Side-chain chemistry of a minibinder against PhnN

The site on ribose 1,5-bisphosphate phosphokinase PhnN posed a problem of mixed chemistry. It was rich in arginine, with histidines, tyrosines and stretches of loop backbone set among the charges. A binder covering such a surface displaces water from many polar groups and has to offer them something in return.

The target sequence was: MARLIYLMGPSGAGKDCLLSALRNATPQNRVVAHRYITRPADAGAENHVALSKQEFIQRAEQGLFALHWQAHQHCYAIGIEINLWLQHGLDVLVNGSRAYLPEAQRRYRHQLLPLCLTVSPAILAQRLRQRGRENSEQIDARLQRAQHYQQQLPSHCLQLCNDGELQHTLNQLQQLLTLDTPLSDPVEDKPCN

The starting binder, 63 residues in three helices, was: GYEDIVKDAVSLIANAKNAQEAFAAADKYYKDVKKLNNGKPLTQEQDDALMGLEMEAELYEHQ

Backbone model:
């Protein structure tokens, strides 16, 4: 059964890099959805589909979004085309939010695979220091918030560690998505212990 | 109040010229909300909003 892979992760975990790598690898049977955002196309780094607030509201009222949420003064959505892709047997990856996960789970139930991209504090600190854009106090604050974020994820959320090379993370994702569950129902993979 | 803190954070991120300025806006939001809460932890909604601000700040890292 095709799955909706709902990717979450704290700031600095490398979600955008992972999603870009998946798009560039052109995997068979998997598609990375673009987000619709009420931000101009040239604002920020994400390759998103830009909508005016008026266009966003119109599409939402017409039922053209599978998932949509608001964060402050910006609206975010995933289009209903993902339902067609799932029906064609394609796994669909979406850049999701922790706050919207309960609603996404209600809508997609057993098709939804919540996945958290994590990074150890030591590696995150190293990456932030190498960028040289933040002082030690700012880095410590980001590490605390990233750790707090990861502790508040649901226990059934699969974890994918992005401490090493990106290709290794991609290989581990592939293994997680192909693992068989024992016995009857397809369920989220949980560690034995 | 809280609405003013949110408006300030949104304005600071919108006017940020780079990732450092955008993350500073998220840091200011966090500090202002903790002060509003009299040093108590952020509520879940406040924490989710902070994570959203950090995700938007991270997007500036590619400019």

All structures and outcomes here came from computational prediction, and real binding may differ. Each design was made from the best one so far, called the parent, and compared with it. Substitutions were always in the binder.

The first design, A49->H/E54->S, changed two residues in helix 3. The backbone of A49 had hydrogen-bonded to target H72, while E54 had rested against target S11 and formed a salt bridge with R145. The result was a poorer predicted binder, with no reliable placement on the target. Losing the charge pair or crowding the H72 loop could have been responsible, but the two effects could not be separated.

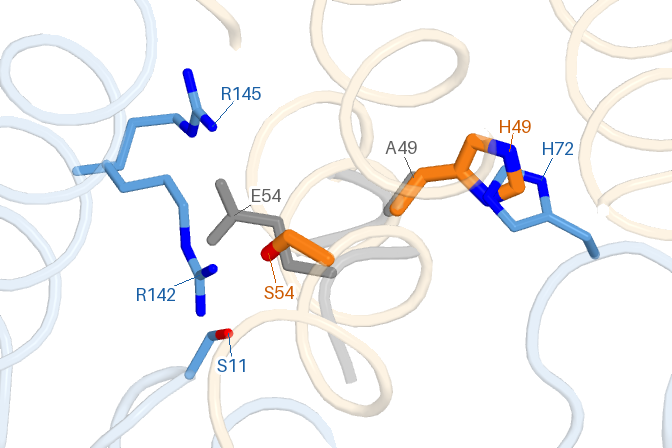
A49->H/E54->S is laid onto the parent's pose, with old side chains gray, new ones orange, and target S11, H72, R142 and R145 blue. Dashes in these pictures mark polar contacts in a single prediction; the description keeps to bonds found in a majority of the models.

L50->E put an acid in helix 3 where leucine had packed against target R145. This design was predicted to bind more weakly, and its position was uncertain. Arginine offers a hydrocarbon stem as well as a charge, and leucine may have suited that surface better than another carboxylate did.

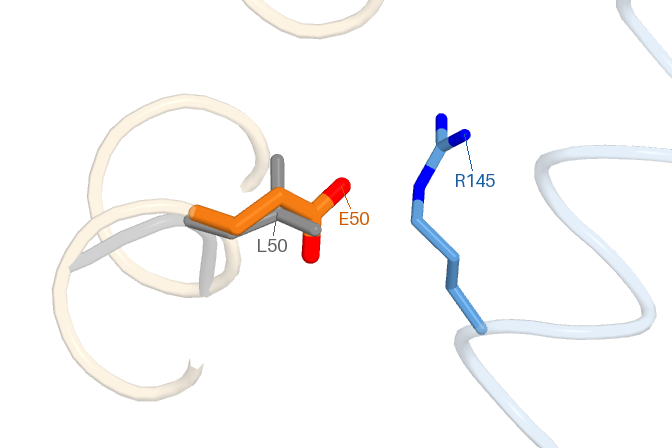
L50->E is overlaid on the parent's pose beside target R145.

E56->A trimmed a helix 3 glutamate that had made a salt bridge with target R39 and a hydrogen bond to Y76. Predicted binding was about the same, and the parent was kept. The binder took a different pose, however, with A56 against target C17 and L18, so the tie did not show that glutamate was dispensable in the original arrangement.

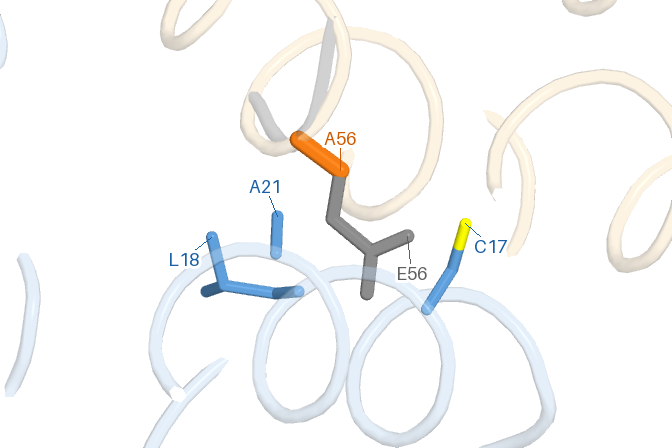
E56->A is shown near target C17, L18 and A21, with the old binder laid onto the new pose.

In V6->F/D47->E, the helix 1 valine had only grazed target H72, and the helix 3 aspartate had paired with target R98. The combination gave a poorer predicted binder without a dependable pose. The charge was preserved, so the longer reach of glutamate or the bulk of phenylalanine may have been at fault.

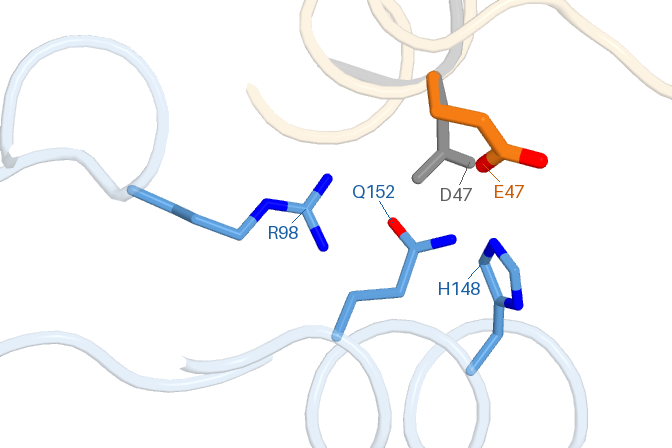
D47->E is placed on the parent's pose near target R98, H148 and Q152.

E54->Q/E58->H replaced two acids one helical turn apart. E54 had contacted target S11 and R145, and E58 had touched S11 and hydrogen-bonded to the backbone of target G12. Binding was predicted to be weaker, and no clear arrangement emerged. Both designs that neutralized E54 had thus lost ground, which suggested that its salt bridge mattered, although each carried a second substitution.

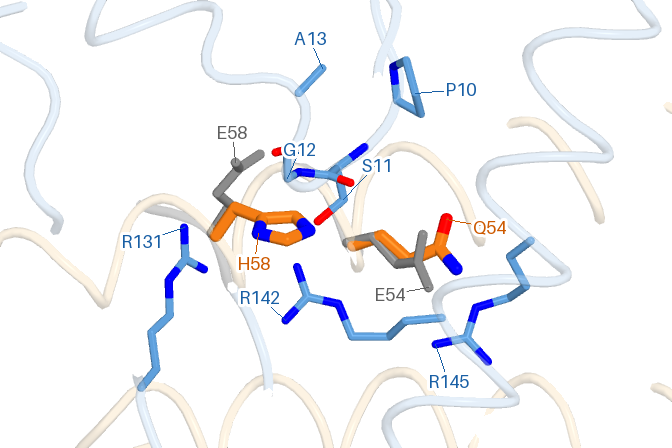
E54->Q/E58->H is laid onto the parent's pose near target S11, G12, R131, R142 and R145.

V10->T exchanged a methyl for a hydroxyl in helix 1, where valine had leaned on target Q73. This was a better predicted binder and became the parent. T10 still leaned on Q73, so the contacts did not explain the gain, though a polar group of similar shape may have been more comfortable beside glutamine.

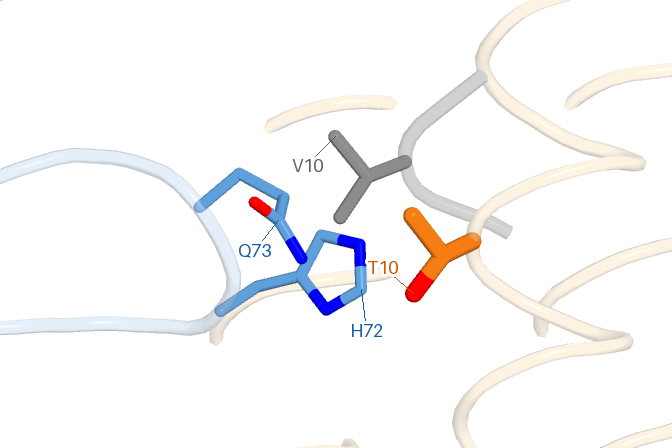
V10->T is shown with target H72 and Q73.

Next came D48->F/E61->D, at opposite ends of helix 3. In the new parent, D48 lay against target A99. E61 formed salt bridges with target R131 and R142, made a backbone hydrogen bond to R133, and sat near the like charge of E134. The design was predicted to bind far more weakly and could not be placed reliably. A bulky ring at one end and a shortened acid at the other could both have disturbed the helix's seating.

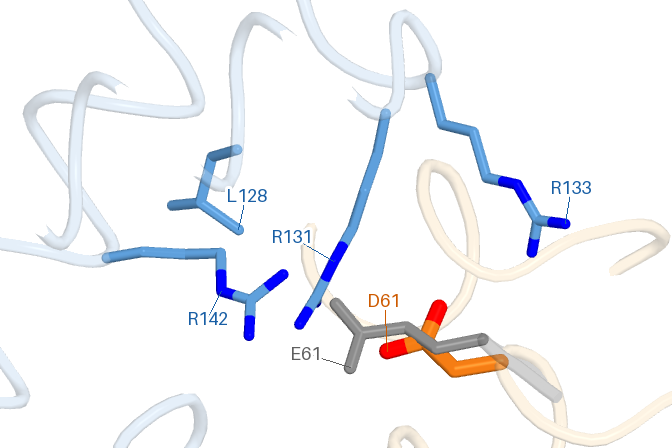
E61->D from the double substitution is overlaid on the parent's pose near target L128, R131, R133 and R142.

E61->D was then made alone, shortening the side chain that bridged target R131 and R142. It yielded a poorer predicted binder, again without a trustworthy pose. Aspartate has the same charge but one methylene fewer, so reach was probably important. The larger loss in the preceding design suggested that F48 had added a penalty of its own.

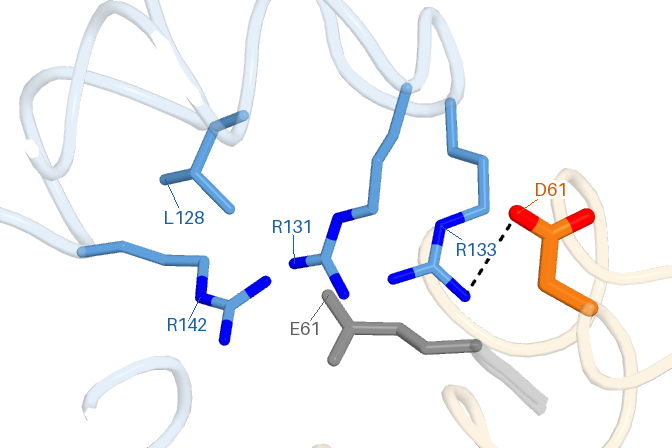
E61->D alone is shown with target L128, R131, R133 and R142.

E56->F introduced a ring where, in this parent, glutamate had touched and hydrogen-bonded to target H74. The prediction was for weaker binding, with the binder's location unresolved. Since alanine had been tolerated in an earlier parent, albeit in another pose, bulk may have mattered as well as the missing hydrogen bond.

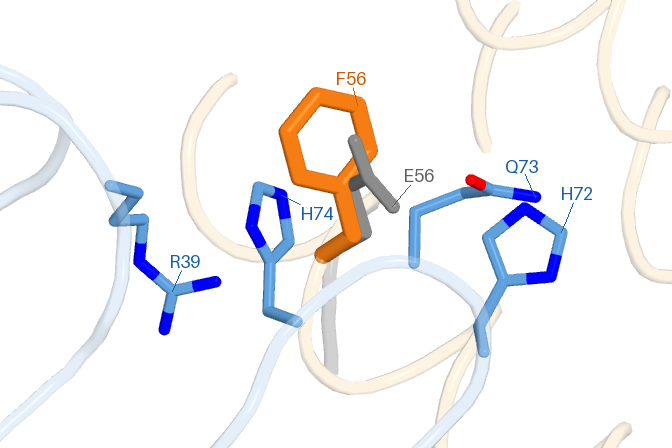
E56->F is placed on the parent's pose among target R39, H72, Q73 and H74.

D27->K/L53->A reversed a charge in helix 2 and shortened a side chain in helix 3. D27 had contacted target A141 and formed a salt bridge with R145, while L53 had rested on target H72. Together they made a poorer predicted binder that found no convincing fit. Repulsion between lysine and arginine was plausible, as was the loss of leucine's packing.

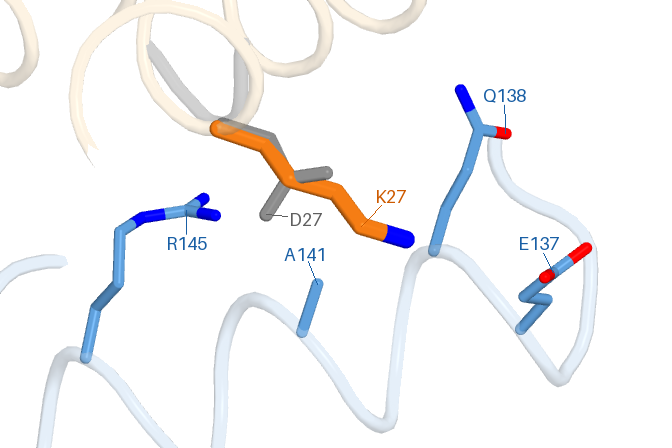
D27->K is laid onto the parent's pose near target E137, Q138, A141 and R145.

D27->A/D48->L made two aspartates nonpolar, one that had paired with target R145 and one that had touched A99. This design was predicted to bind more weakly, and its contacts could not be assigned. Removing two negative charges probably reduced attraction to the basic site, though neither substitution could be blamed individually.

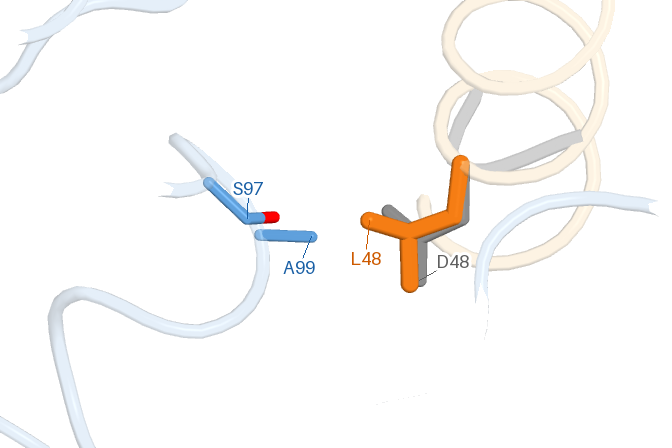
D48->L is overlaid on the parent's pose beside target S97 and A99.

L42->F changed the loop before helix 3, where leucine had made no consistent contact with the target. The design was predicted to bind far more tightly and became the parent, carrying T10 with it. F42 packed against target H148, probably because the larger, flat ring could reach a surface that leucine could not. Elsewhere, binder T10 and E56 gained hydrogen bonds to target H72, while E56 lost its bond to H74 and binder L59 left target G44. A broader adjustment may therefore have contributed.

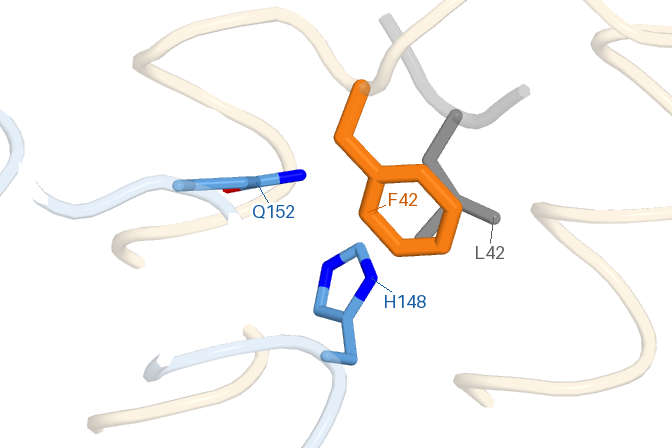
L42->F is shown with target H148 and Q152.

A26->V enlarged a helix 2 residue that had just brushed target R145. It produced a far poorer predicted binder. V26 did pack against R145, and binder K31 gained a salt bridge with target E137, but binder Q20 lost its hold on target R133 and binder Q44 left A99. The branched side chain may have acted as a wedge, making a local contact at the expense of the overall fit.

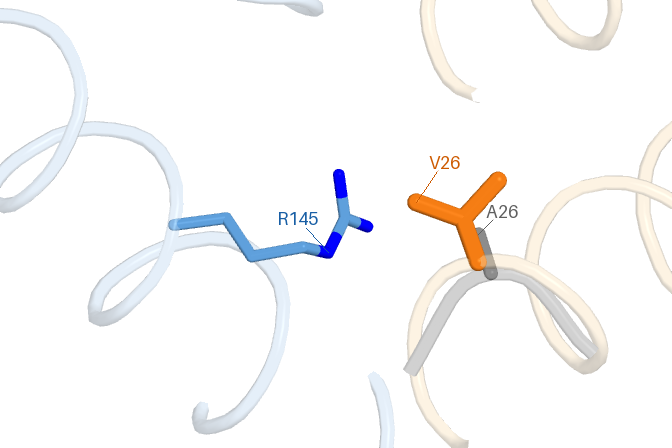
A26->V is shown beside target R145.

L53->K placed a positive charge where leucine had lain against target H72. Predicted binding was far weaker, and the binder had no well-defined position. Taken with the earlier design containing A53, this suggested a need for a substantial nonpolar side chain here. Lysine would also be costly to shield from water at a basic site.

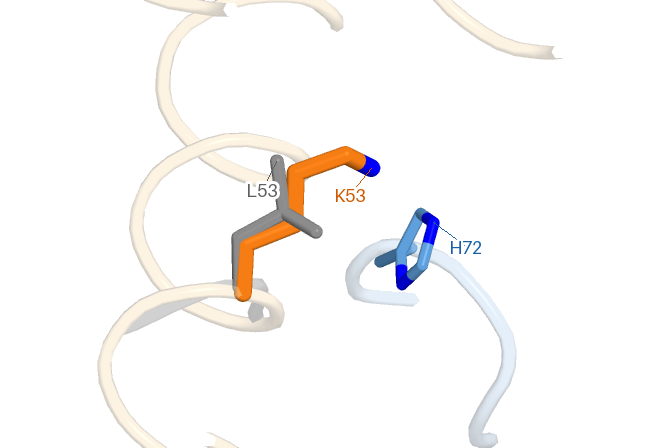
L53->K is placed on the parent's pose beside target H72.

E58->S shortened and neutralized a residue that had packed against and hydrogen-bonded to target S11. This was a far poorer predicted binder, for which no secure pose was found. Serine can form hydrogen bonds, but it probably lacked the length and charge to engage that loop as glutamate had.

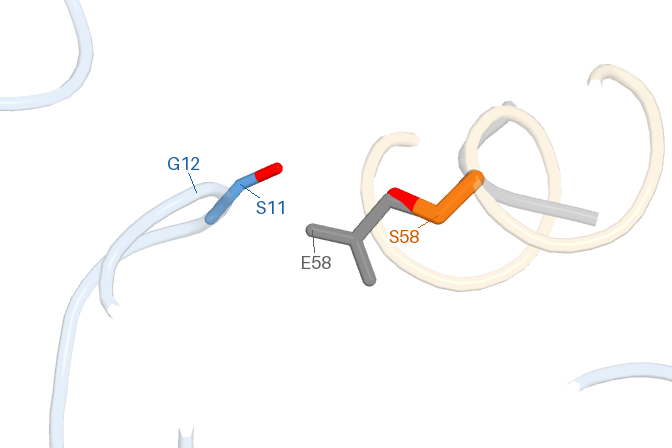
E58->S is laid onto the parent's pose near target S11 and G12.

D47->N/M51->E moved a negative charge one turn along helix 3. D47 had formed a salt bridge with target R98 and a hydrogen bond to H148, and M51 had rested against target Y149. The pair was predicted to bind more tightly and was carried forward. N47 hydrogen-bonded to target H148 and Q152 and, through its backbone, to R98. E51 hydrogen-bonded to target S97 and Y149 and to the backbone of R98 and A99. Binder D48 took up a salt bridge with R98, while T10 lost its contacts with target H72 and Q73. The richer polar network was a likely reason for the gain, but the credit belonged to the pair.

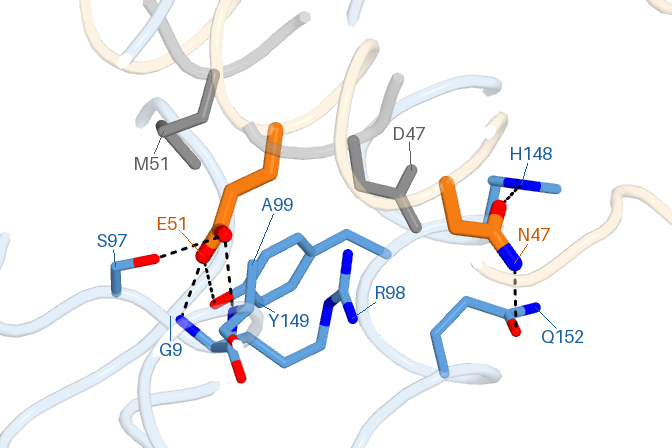
D47->N/M51->E is shown with target S97, R98, A99, H148, Y149 and Q152.

A14->E added an acid to helix 1, where alanine had scarcely reached target Q73. Predicted binding was essentially unchanged, so the parent stayed. E14 packed against Q73 and binder T10 and I13 met target H72, but binder A49 and E56 each lost a hydrogen bond in the same region. These gains and losses may have cancelled.

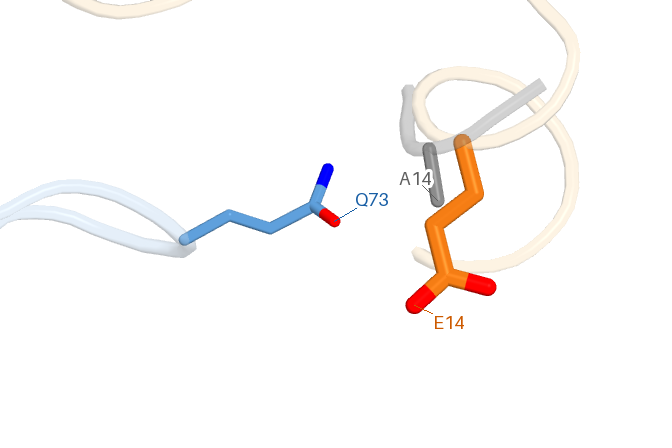
A14->E is shown beside target Q73.

D48->V replaced the aspartate that now paired with target R98 and touched A99. The design was predicted to bind more weakly. Valine kept the A99 contact but lost the salt bridge, and hydrogen bonds from binder N47, A49 and E51 to target R98, H72 and Y149, respectively, also disappeared. Every design with a nonpolar residue at position 48 had fallen behind, suggesting that an acid suited this basic neighbourhood even in parents without the direct bridge.

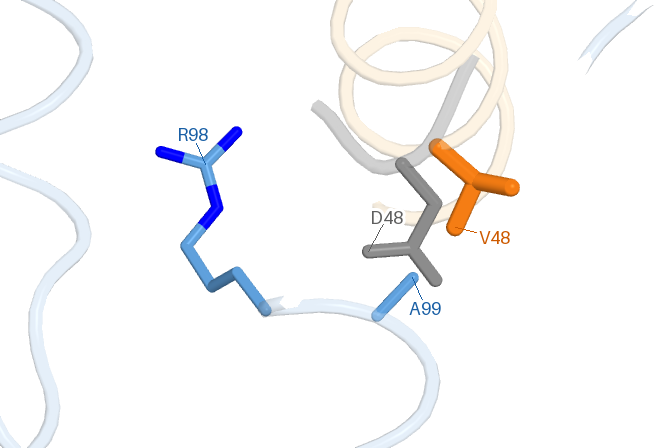
D48->V is shown with target R98 and A99.

The best design overall carried V10->T/L42->F/D47->N/M51->E. It was a far better predicted binder than the start, and its interface was modelled with confidence.

Its sequence was: GYEDIVKDATSLIANAKNAQEAFAAADKYYKDVKKLNNGKPFTQEQNDALEGLEMEAELYEHQ

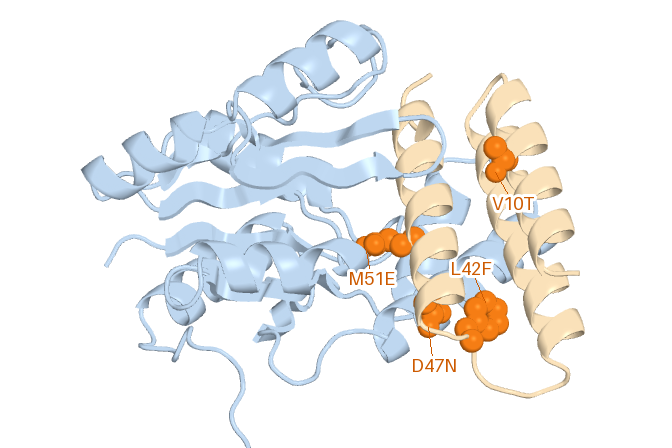
The whole final complex is shown with the target pale blue, the binder pale orange, and side chains that differ from the start as orange spheres.

For this target, the predictions favored well-placed acids along binder helix 3: D48 at target R98, E54 at R145, E58 at S11 and K15, and a full-length E61 between R131 and R142. Binder D27 met R145 from helix 2, although it and E54 were only ever changed alongside other residues. The predictions also favored the binder's N47 and E51 as a hydrogen-bonding pair, an aromatic ring at 42 against target H148, leucines at 50 and 53, a small alanine at 26, and threonine over valine at 10. They argued against shortening the acids at 58 and 61, putting the tested charges in place of those leucines, making 48 nonpolar, or adding bulk at 26 or 56. Even on this arginine-rich surface, an extra acid did not by itself improve predicted binding, and its position and reach appeared to matter as much as its charge.